User: I have a nanobody, a single-domain antibody, and a target: the ChsH2 C-terminal OB-fold domain-containing protein from Chloroflexota. I'd like to go through some candidates, each with one or more edits. Numbering runs sequentially along each chain.
Target sequence: MINEYKNGLTKNRIIGALCPKCETKFLLPRPICNVCNNNNLEHIELSGKGVVIGFTQVAVVPTKMSKIGFSAENPYWTCIVALEEGINIPAVLNVTGIDSFKQPFIGMKVSAVFGRENRIYFEPI
Starting nanobody sequence: QVQLQESGGGLVQAGGSLRLSCAASRSLNGAISLNWYRQPPGMQRELVATISFIGDIEYADSVKGRFTISRDRARNTVYLQMNSLKPEDTGVYYCNAVFRRSIRVPDKDYWGQGTQVTVSS

Predicted complex (target, then binder):
């Protein structure tokens, strides 16, 4: 199940699951619905589009992000995105544009961008 | 508006090394990609190396293993370390930064003026 999600990311797709019995959606493919115990879940492709419902600036930078040059002096944004499908996903946010001082805000419309090694981040639409 | 200025070009013997620098007038932290291109004499400009916002790096096949792209976010600078240079690497090298704009507007490209690299045999 996690391999299917990772394989989807390499193809610029976010693969989740839908329980057809209770209609619950999940971010990751899984064998069993943890709401109704149905074991016959469908794979679905998530749009990768949504709105920011929370954000923070990360200045105490994890090793993975420091290796690509972020630091206390050059922090990055992280956010929670409420996808159109009603699923929340935490992710790095690139607040792009000519104005590098642009800040995120609640309700900002964003879409997914795919990198290598199962990396994903969001940027404004 | 972002201004990019390349430096570090020059004449070098085959097998030698050069380090190109590209200094930006503003932060490049939000750029979706930072790129080095080159234009060999009489040829079209070609992509040499790229580094994405999230740190993904790719190289043209002709330079893989010999060239290394890097960046210093604090100094707003992009580098191209060029080792084991060949006469085929001769050309004008350009720094390029790409920024995403709104959904209905094309991405914004910024280009430097270029720096000449000449590799003698």
């Amino acid at each position: 199940m996690i391999n299917e999600y990772k394989n989807g990311l390499t193809k610029n797709r976010i693969i989740g699951a839908l329980c057809p019995k209770c209609e619950t959606k999940f971010l990751l493919p899984r064998p069993i619905c943890n709401v109704c115990n149905n074991n016959n879940l469908e794979h679905i492709e998530l749009s990768g589009k949504g709105v920011v419902i929370g954000f923070t600036q990360v200045a105490v930078v994890p090793t993975k992000m420091s290796k690509i040059g972020f630091s206390a002096e050059n922090p990055y944004w992280t956010c929670i995105v409420a996808l159109e499908e009603g699923i929340n996903i935490p992710a790095v946010l690139n607040v792009t544009g000519i104005d590098s001082f642009k800040q995120p805000f609640i309700g900002m419309k964003v879409s997914a961008v795919f990198g290598r090694e199962n990396r994903i981040y969001f940027e404004p639409i | 508006q972002v201004q990019l200025q390349e430096s570090g070009g020059g004449l070098v013997q085959a097998g030698g090394s050069l380090r190109l620098s590209c200094a930006a007038s503003r932060s490049l932290n939000g750029a979706i990609s930072l790129n080095w291109y080159r234009q060999p004499p009489g040829m079209q400009r070609e992509l040499v190396a790229t580094i994405s916002f999230i740190g993904d790096i790719e190289y043209a096949d002709s330079v893989k293993g010999r060239f290394t792209i890097s960046r210093d976010r604090a100094r707003n600078t992009v580098y191209l370390q060029m080792n084991s240079l060949k006469p085929e690497d001769t050309g004008v090298y350009y720094c390029n930064a790409v920024f995403r704009r709104s959904i209905r507007v094309p991405d914004k490209d910024y280009w430097g003026q270029g720096t000449q690299v000449t590799v003698s045999s």
How does the starting design sit on the target?

Advisor: Everything here, the binding calls included, is inferred from modelled structures, and nothing has been measured. In the model, the second and third binding loops (CDR2 and CDR3) do most of the work. From CDR2, the binder's Phe53 packs against the target's Phe70, Val92, Asn94 and Tyr121, while Ile54 lies on Arg119 and Tyr121. The acidic Asp56 and Glu58 form salt bridges with the target's Arg119 and Arg116. From CDR3, Arg100 pairs with Glu123, Ile103 meets Ile125 and Tyr110 meets Ile98. CDR1 adds a hydrogen bond from Asn29 to Asn74, and framework Arg73 bonds to the backbone of Ile68. This design is the first parent sequence, replaced only when a candidate is predicted to beat it.

User: What's the binding outcome of isoleucine 103 to valine?

Advisor: No meaningful shift is predicted, so the parent sequence stays. Ile103, in CDR3, packs on the target's Ile125. The model doesn't settle what Val103 touches. Valine is slightly smaller but just as nonpolar, which may be why little changes.

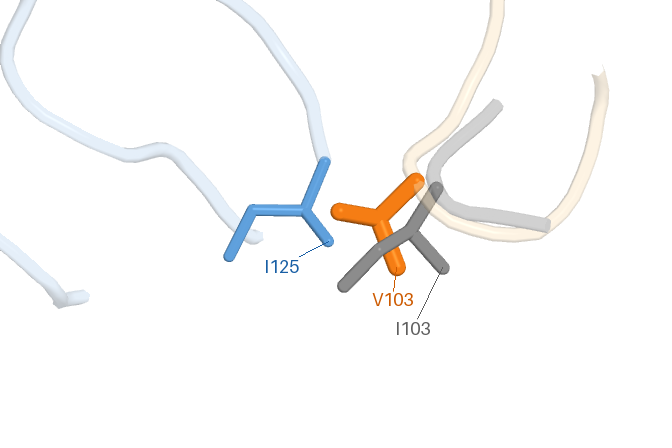
Isoleucine 103 to valine, with the old side chain in gray, the new one in orange and the target's Ile125 in blue. In every panel, a dashed line is a polar contact in that particular model; the text follows the consensus of the predictions, so the two can differ.

User: Which direction does binding move with isoleucine 54 to alanine, in CDR2?

Advisor: Downward, by prediction, and the parent sequence is kept. Ile54 makes a backbone hydrogen bond to the target's Arg119, and its side chain covers Arg119 and Tyr121. Alanine's contacts can't be read reliably, but it has far less nonpolar surface to offer, and that is a likely reason for the loss.

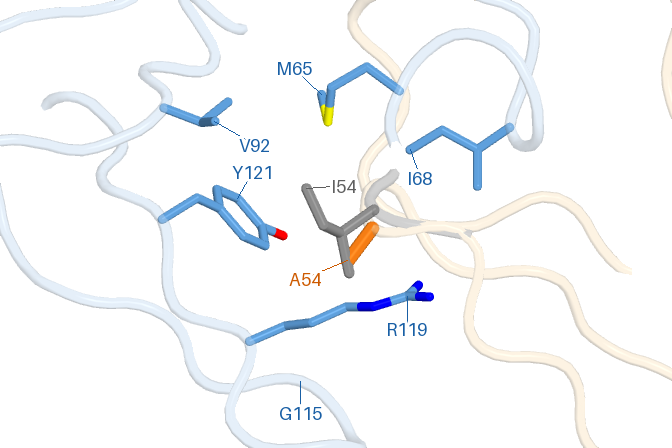
Isoleucine 54 to alanine, laid onto the earlier design's pose, with the target's Met65, Ile68, Val92, Gly115, Arg119 and Tyr121.

User: Can you tell me, please, whether binding to the target gets worse or better with a four-edit candidate: asparagine 29 to valine, phenylalanine 53 to arginine, glycine 55 to tyrosine and phenylalanine 99 to leucine?

Advisor: Worse, most likely, so the parent sequence stands. Asn29 gives up a hydrogen bond to the target's Asn74, and Phe53 gives up its packing on Phe70, Val92, Asn94 and Tyr121. Gly55 and Phe99 have only slight contacts to lose, the first with Ile68 and Arg119, the second with Gly97. The new contacts are unclear. A charged arginine probably suits that largely nonpolar site at 53 poorly, but four edits together can't be told apart.

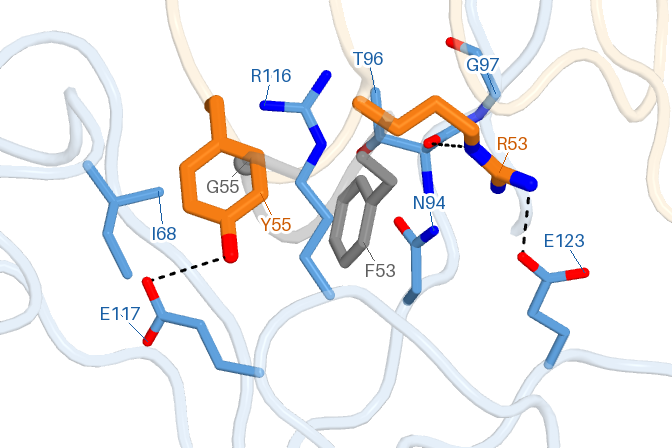
Phenylalanine 53 to arginine and glycine 55 to tyrosine, near the target's Ile68, Asn94, Thr96, Gly97, Arg116, Glu117 and Glu123.

User: Should phenylalanine 53 to proline, together with isoleucine 103 to leucine, be considered a gain-of-binding variant?

Advisor: No, it is predicted to lose binding, and the parent sequence remains. Phe53 again loses its place against Phe70, Val92, Asn94 and Tyr121, while Ile103 is swapped for a similar nonpolar residue near Ile125. The model leaves the new contacts open. Proline has no aromatic ring and is much smaller than phenylalanine, which may hurt, though the pair was not separated.

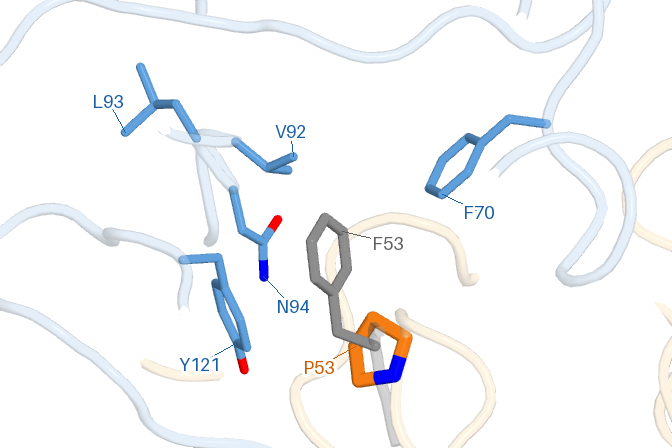
Phenylalanine 53 to proline, laid onto the earlier design's pose, beside the target's Phe70, Val92, Leu93, Asn94 and Tyr121.

User: Would phenylalanine 53 to leucine, with phenylalanine 99 to alanine, strengthen how the binder grips the target?

Advisor: No, the grip is predicted to weaken, so the parent sequence is unchanged. Leu53 is still nonpolar but lacks the ring that Phe53 lays against Phe70, Val92, Asn94 and Tyr121. Phe99, in CDR3, only grazes the target's Gly97 before it becomes alanine. Where the new side chains settle is uncertain. Losing the aromatic ring at 53 is a plausible cause, but the edit at 99 could share the blame.

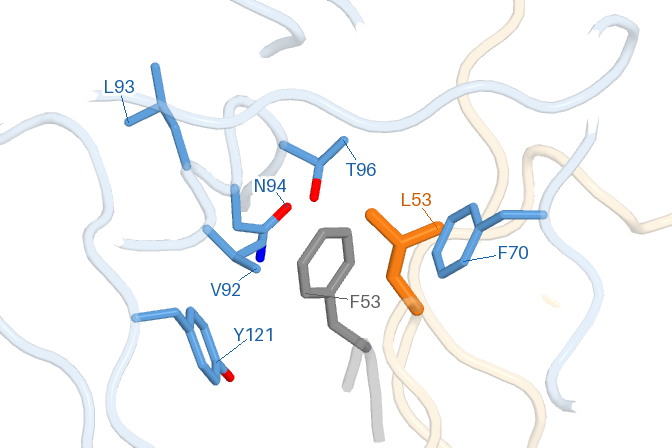
Phenylalanine 53 to leucine, near the target's Phe70, Val92, Leu93, Asn94, Thr96 and Tyr121.

User: What's the binding outcome of lysine 108 to tyrosine, in CDR3?

Advisor: A large improvement, by prediction, and this candidate becomes the parent sequence. The contacts don't explain its size: Lys108 only brushes the target's Ile98, and Tyr108 only brushes Gly97. One possibility is that an uncharged, aromatic side chain is simply more at ease beside this nonpolar stretch than a charged lysine.

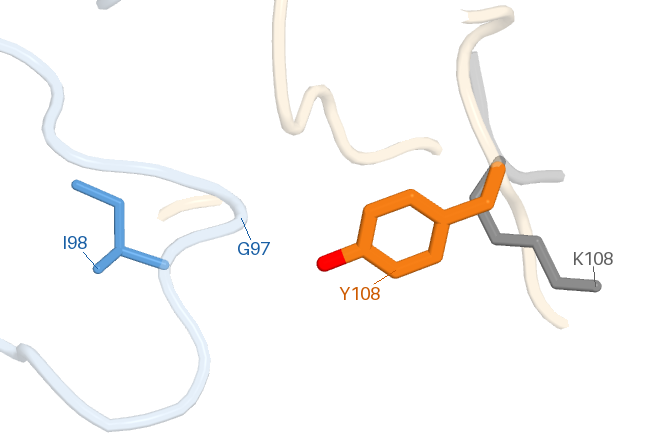
Lysine 108 to tyrosine, beside the target's Gly97 and Ile98.

User: On that new parent, which direction does binding move with asparagine 29 to proline, serine 33 to alanine, arginine 101 to lysine and valine 105 to serine?

Advisor: Upward, by prediction, and all four edits are carried forward. Asn29 loses its hydrogen bond to the target's Asn74, and Pro29 only grazes Asn94. Residues 33 and 105 have no steady target contact before or after. Arg101 lightly touches Pro124, whereas Lys101 makes a backbone hydrogen bond to Thr96. Elsewhere, the binder's Arg26 side chain now bonds to the backbone of Ile98, Ser102 packs on Pro124 and Ile103 on Glu123, while Glu58 no longer packs on Arg116. The added contacts in CDR1 and CDR3 may account for the gain, but no single edit can claim it.

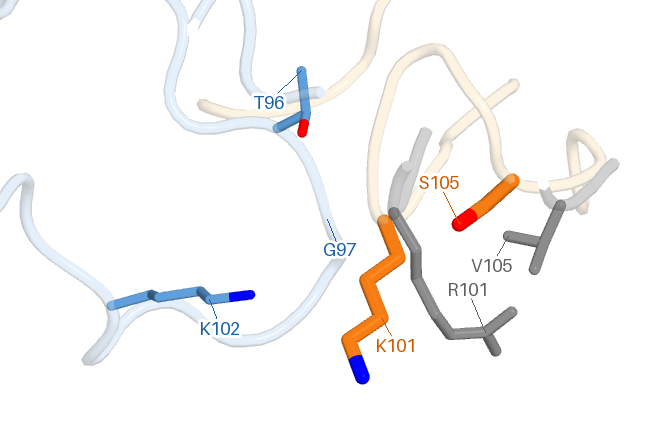
Arginine 101 to lysine and valine 105 to serine, near the target's Thr96, Gly97 and Lys102.

User: Can you tell me, please, whether binding gets worse or better with glycine 30 to phenylalanine, in CDR1?

Advisor: Much worse, most likely, so the parent sequence holds. Gly30 sits lightly against the target's Asn94, Thr96 and Gly97. Phe30 does find packing on Val95 and Ser100, and the binder's Ser27 and Glu58 gain contacts with Ile98 and Arg116, but Tyr108 loses a hydrogen bond to the backbone of Ile98. On balance the contact list doesn't foretell so large a drop. A bulky ring where there was no side chain may crowd the interface.

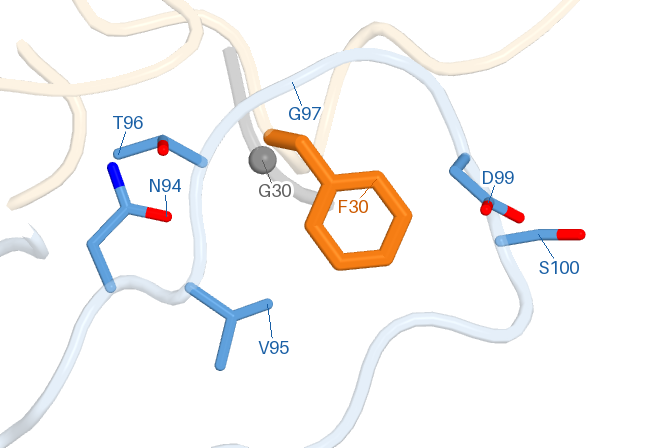
Glycine 30 to phenylalanine, among the target's Asn94, Val95, Thr96, Gly97, Asp99 and Ser100.

User: Should tyrosine 108 to methionine be considered a gain-of-binding variant?

Advisor: No, binding is predicted to be neutral, and the parent sequence stays. Tyr108 packs on the target's Ile98 and bonds to its backbone, while Met108 has no steady contact. The binder's Val2 also leaves Ile98, and Arg100 loses a backbone-to-backbone hydrogen bond with Gly97; in return, Pro29 packs on Ser100. Those losses would suggest a decline, so the contacts don't explain the flat result. Methionine does, like tyrosine, keep this position uncharged.

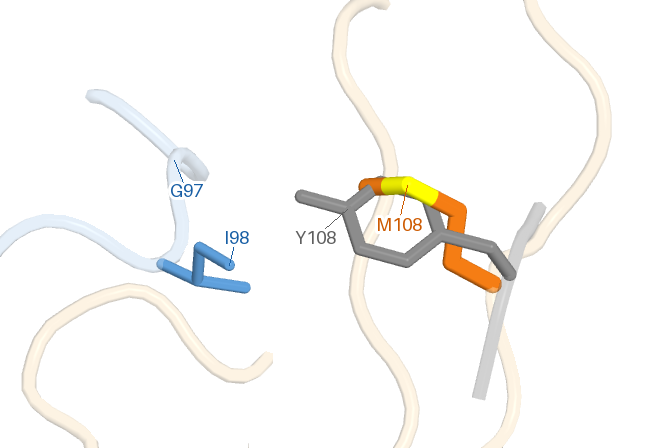
Tyrosine 108 to methionine, beside the target's Gly97 and Ile98.

User: Would isoleucine 32 to leucine, phenylalanine 99 to tyrosine, serine 102 to arginine and arginine 104 to tryptophan, all in one candidate, strengthen the grip?

Advisor: No, they are predicted to weaken it greatly, and the parent sequence is retained. Ile32, in CDR1, lightly touches the target's Asn94, Thr96 and Glu123. In CDR3, Phe99 packs on Gly97 and Ile98, Ser102 on Pro124 and Ile125, and Arg104 on Ile125 despite the like charge of nearby Lys49. The replacements have no dependable placement. A large, charged arginine in place of small Ser102 may fit badly, but the four edits remain entangled.

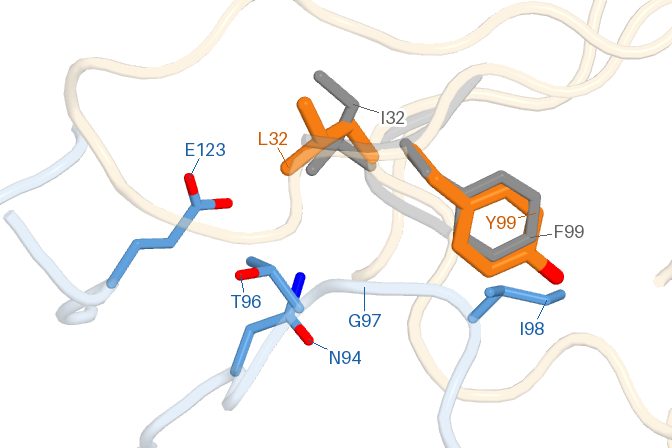
Isoleucine 32 to leucine and phenylalanine 99 to tyrosine, laid onto the earlier design's pose, with the target's Asn94, Thr96, Gly97, Ile98 and Glu123.

User: What's the binding outcome of isoleucine 32 to lysine with serine 102 to leucine?

Advisor: A large reduction, by prediction, leaving the parent sequence in place. Ile32 has only light contacts with the target's Asn94, Thr96 and Glu123, while Ser102 packs on Pro124 and Ile125. What the new residues touch is unresolved. Lysine brings a charge to a nonpolar position and leucine is bulkier than serine; either could do harm, and this candidate can't say which.

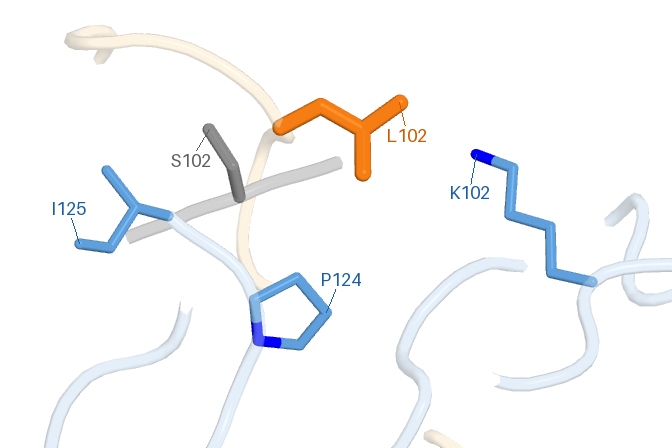
Serine 102 to leucine, near the target's Lys102, Pro124 and Ile125.

User: Which direction does binding move with phenylalanine 99 to leucine plus aspartate 109 to asparagine, both in CDR3?

Advisor: Upward, by prediction, and this candidate is the new parent sequence. Phe99 packs on the target's Gly97 and Ile98; Leu99 keeps Ile98 only. Residue 109 has no steady contact either way. Around them, Gly30 gains a backbone hydrogen bond to Asn94 and Lys101 packs on Ile98, while Val2 leaves Ile98 and Tyr108 loses its hydrogen bond there. Leucine still offers Ile98 a nonpolar partner, which may help, but the two edits share the credit.

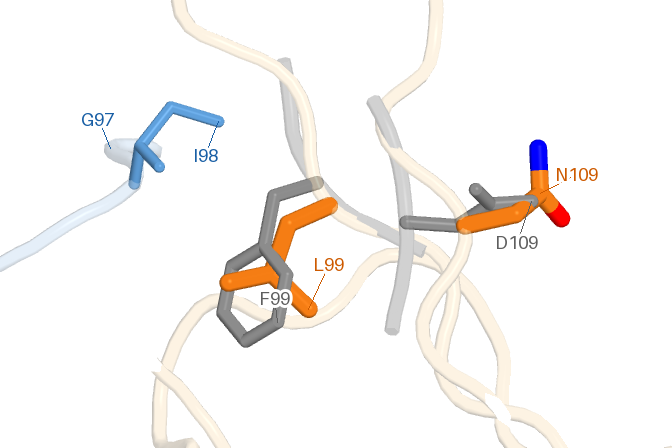
Phenylalanine 99 to leucine and aspartate 109 to asparagine, beside the target's Gly97 and Ile98.

User: Can you tell me, please, whether binding gets worse or better with glycine 30 to glutamate and aspartate 56 to asparagine?

Advisor: Much worse, most likely, so the parent sequence is kept. Gly30 contributes its backbone hydrogen bond to the target's Asn94. Asp56, in CDR2, packs on Gly115 and Arg116, bonds to the backbone of Arg116 and forms a salt bridge with Arg119. The new contacts are too uncertain to describe, but uncharged asparagine can't form a salt bridge. That is a likely factor, though glutamate at 30 may contribute.

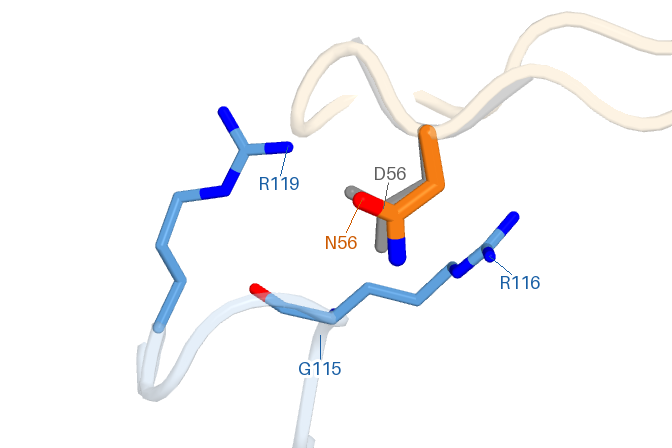
Aspartate 56 to asparagine, laid onto the earlier design's pose, with the target's Gly115, Arg116 and Arg119.

User: Should tyrosine 108 to aspartate be considered a gain-of-binding variant?

Advisor: No, it is predicted to lose binding, and the parent sequence stays. Tyr108 packs on the target's Ile98; Asp108 has no steady contact, and the neighbouring Lys101 lets go of Ile98 too. A small, charged side chain is probably a poor partner for a nonpolar isoleucine.

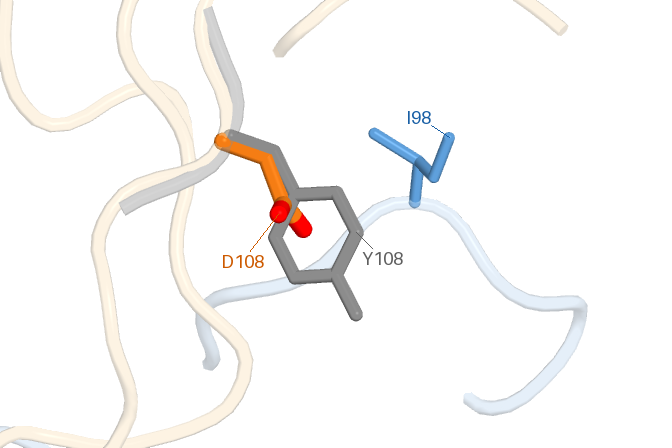
Tyrosine 108 to aspartate, beside the target's Ile98.

User: Would aspartate 56 to leucine, on its own, strengthen how the binder grips the target?

Advisor: No, the grip is predicted to weaken greatly, and the parent sequence is unchanged. Asp56 has the same contacts as before: Gly115, Arg116 and the salt bridge with Arg119. Leucine's own contacts stay unclear, but it is close to aspartate in size and carries no charge. With no other edit involved, the loss points to the need for a negative charge facing the target's arginines.

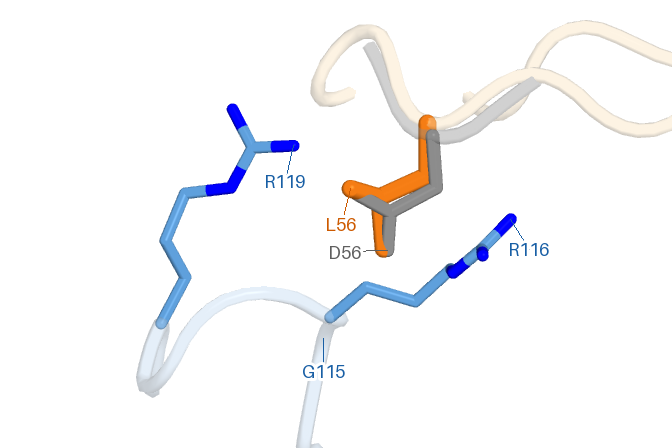
Aspartate 56 to leucine, laid onto the earlier design's pose, with the target's Gly115, Arg116 and Arg119.

User: What's the binding outcome of proline 29 to alanine, leucine 99 to phenylalanine, serine 102 to glycine and tyrosine 108 to glutamate?

Advisor: A large reduction, by prediction, so the parent sequence remains. Pro29 packs on the target's Phe101, but Ala29 only grazes Asn94 and Ser100. Phe99 keeps Ile98 and adds Gly97. Gly102 retains a faint touch on Ile125 and loses Pro124, and Glu108 barely meets Ile98. Arg26 and Arg100 also lose hydrogen bonds to Ile98 and Gly97, and Ile54 shifts from Arg119 to Ile68. Val2 and Ile103 gain packing on Ile98 and Ile125. A charge at 108 beside Ile98 probably hurts, but the edits aren't separated.

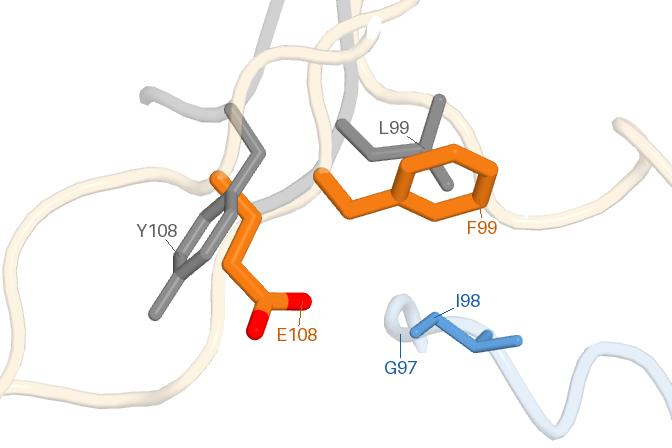
Leucine 99 to phenylalanine and tyrosine 108 to glutamate, beside the target's Gly97 and Ile98.

User: Which direction does binding move with lysine 101 to asparagine?

Advisor: Sharply downward, by prediction, and the parent sequence stands. Both residues make the backbone hydrogen bond to the target's Thr96. Asn101 even adds a side-chain bond to the backbone of Ile98, but it gives up Lys101's packing on Ile98. The shorter, uncharged side chain may simply offer less there, although the contacts alone don't account for so large a fall.

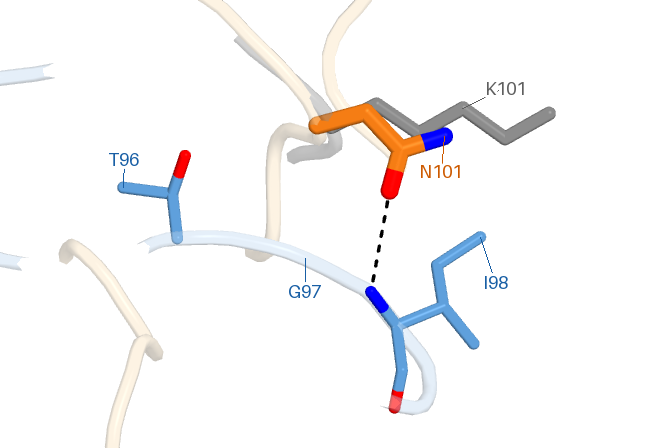
Lysine 101 to asparagine, near the target's Thr96, Gly97 and Ile98.

User: So which design comes out best?

Advisor: The current parent sequence, predicted to bind far better than the starting design. It carries seven edits: asparagine 29 to proline, serine 33 to alanine, phenylalanine 99 to leucine, arginine 101 to lysine, valine 105 to serine, lysine 108 to tyrosine and aspartate 109 to asparagine.
Final nanobody sequence: QVQLQESGGGLVQAGGSLRLSCAASRSLPGAIALNWYRQPPGMQRELVATISFIGDIEYADSVKGRFTISRDRARNTVYLQMNSLKPEDTGVYYCNAVLRKSIRSPDYNYWGQGTQVTVSS

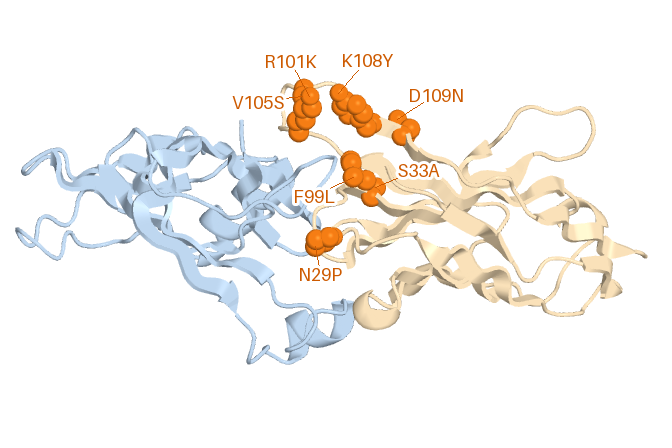
The whole final complex, with the target in pale blue, the binder in pale orange and the side chains that differ from the start as orange spheres.

User: What does this target want from a binder?

Advisor: The predictions favor a CDR2 that is nonpolar at one end and acidic at the other. Position 54 wants a sizeable nonpolar side chain over Arg119 and Tyr121. Position 53 seems to want phenylalanine against Phe70, Val92, Asn94 and Tyr121: arginine, proline and leucine all fare worse, though always alongside other edits. Position 56 calls for aspartate facing Arg116 and Arg119. Glu58 and Arg100 form salt bridges with Arg116 and Glu123, so keeping them is sensible, though neither was tested.

In CDR3, position 108, next to Ile98, favors an uncharged side chain: tyrosine and methionine rank alike, while lysine and aspartate are worse. Lysine at 101 is preferred to asparagine. Position 103 tolerates valine in place of isoleucine. Leucine at 99 looks favorable in the final setting, but it also appears in a losing combination, so that lesson is tentative. Serine at 102 is best left alone, since arginine, leucine and glycine all appear in losing sets, none tested singly.

In CDR1, glycine at 30 is worth keeping: phenylalanine alone is strongly unfavorable, and glutamate appears in a losing pair. Proline at 29 belongs to a winning set, but its own share is unknown. Above all, avoid removing the charge at 56, placing a charge at 108 or adding bulk at 30.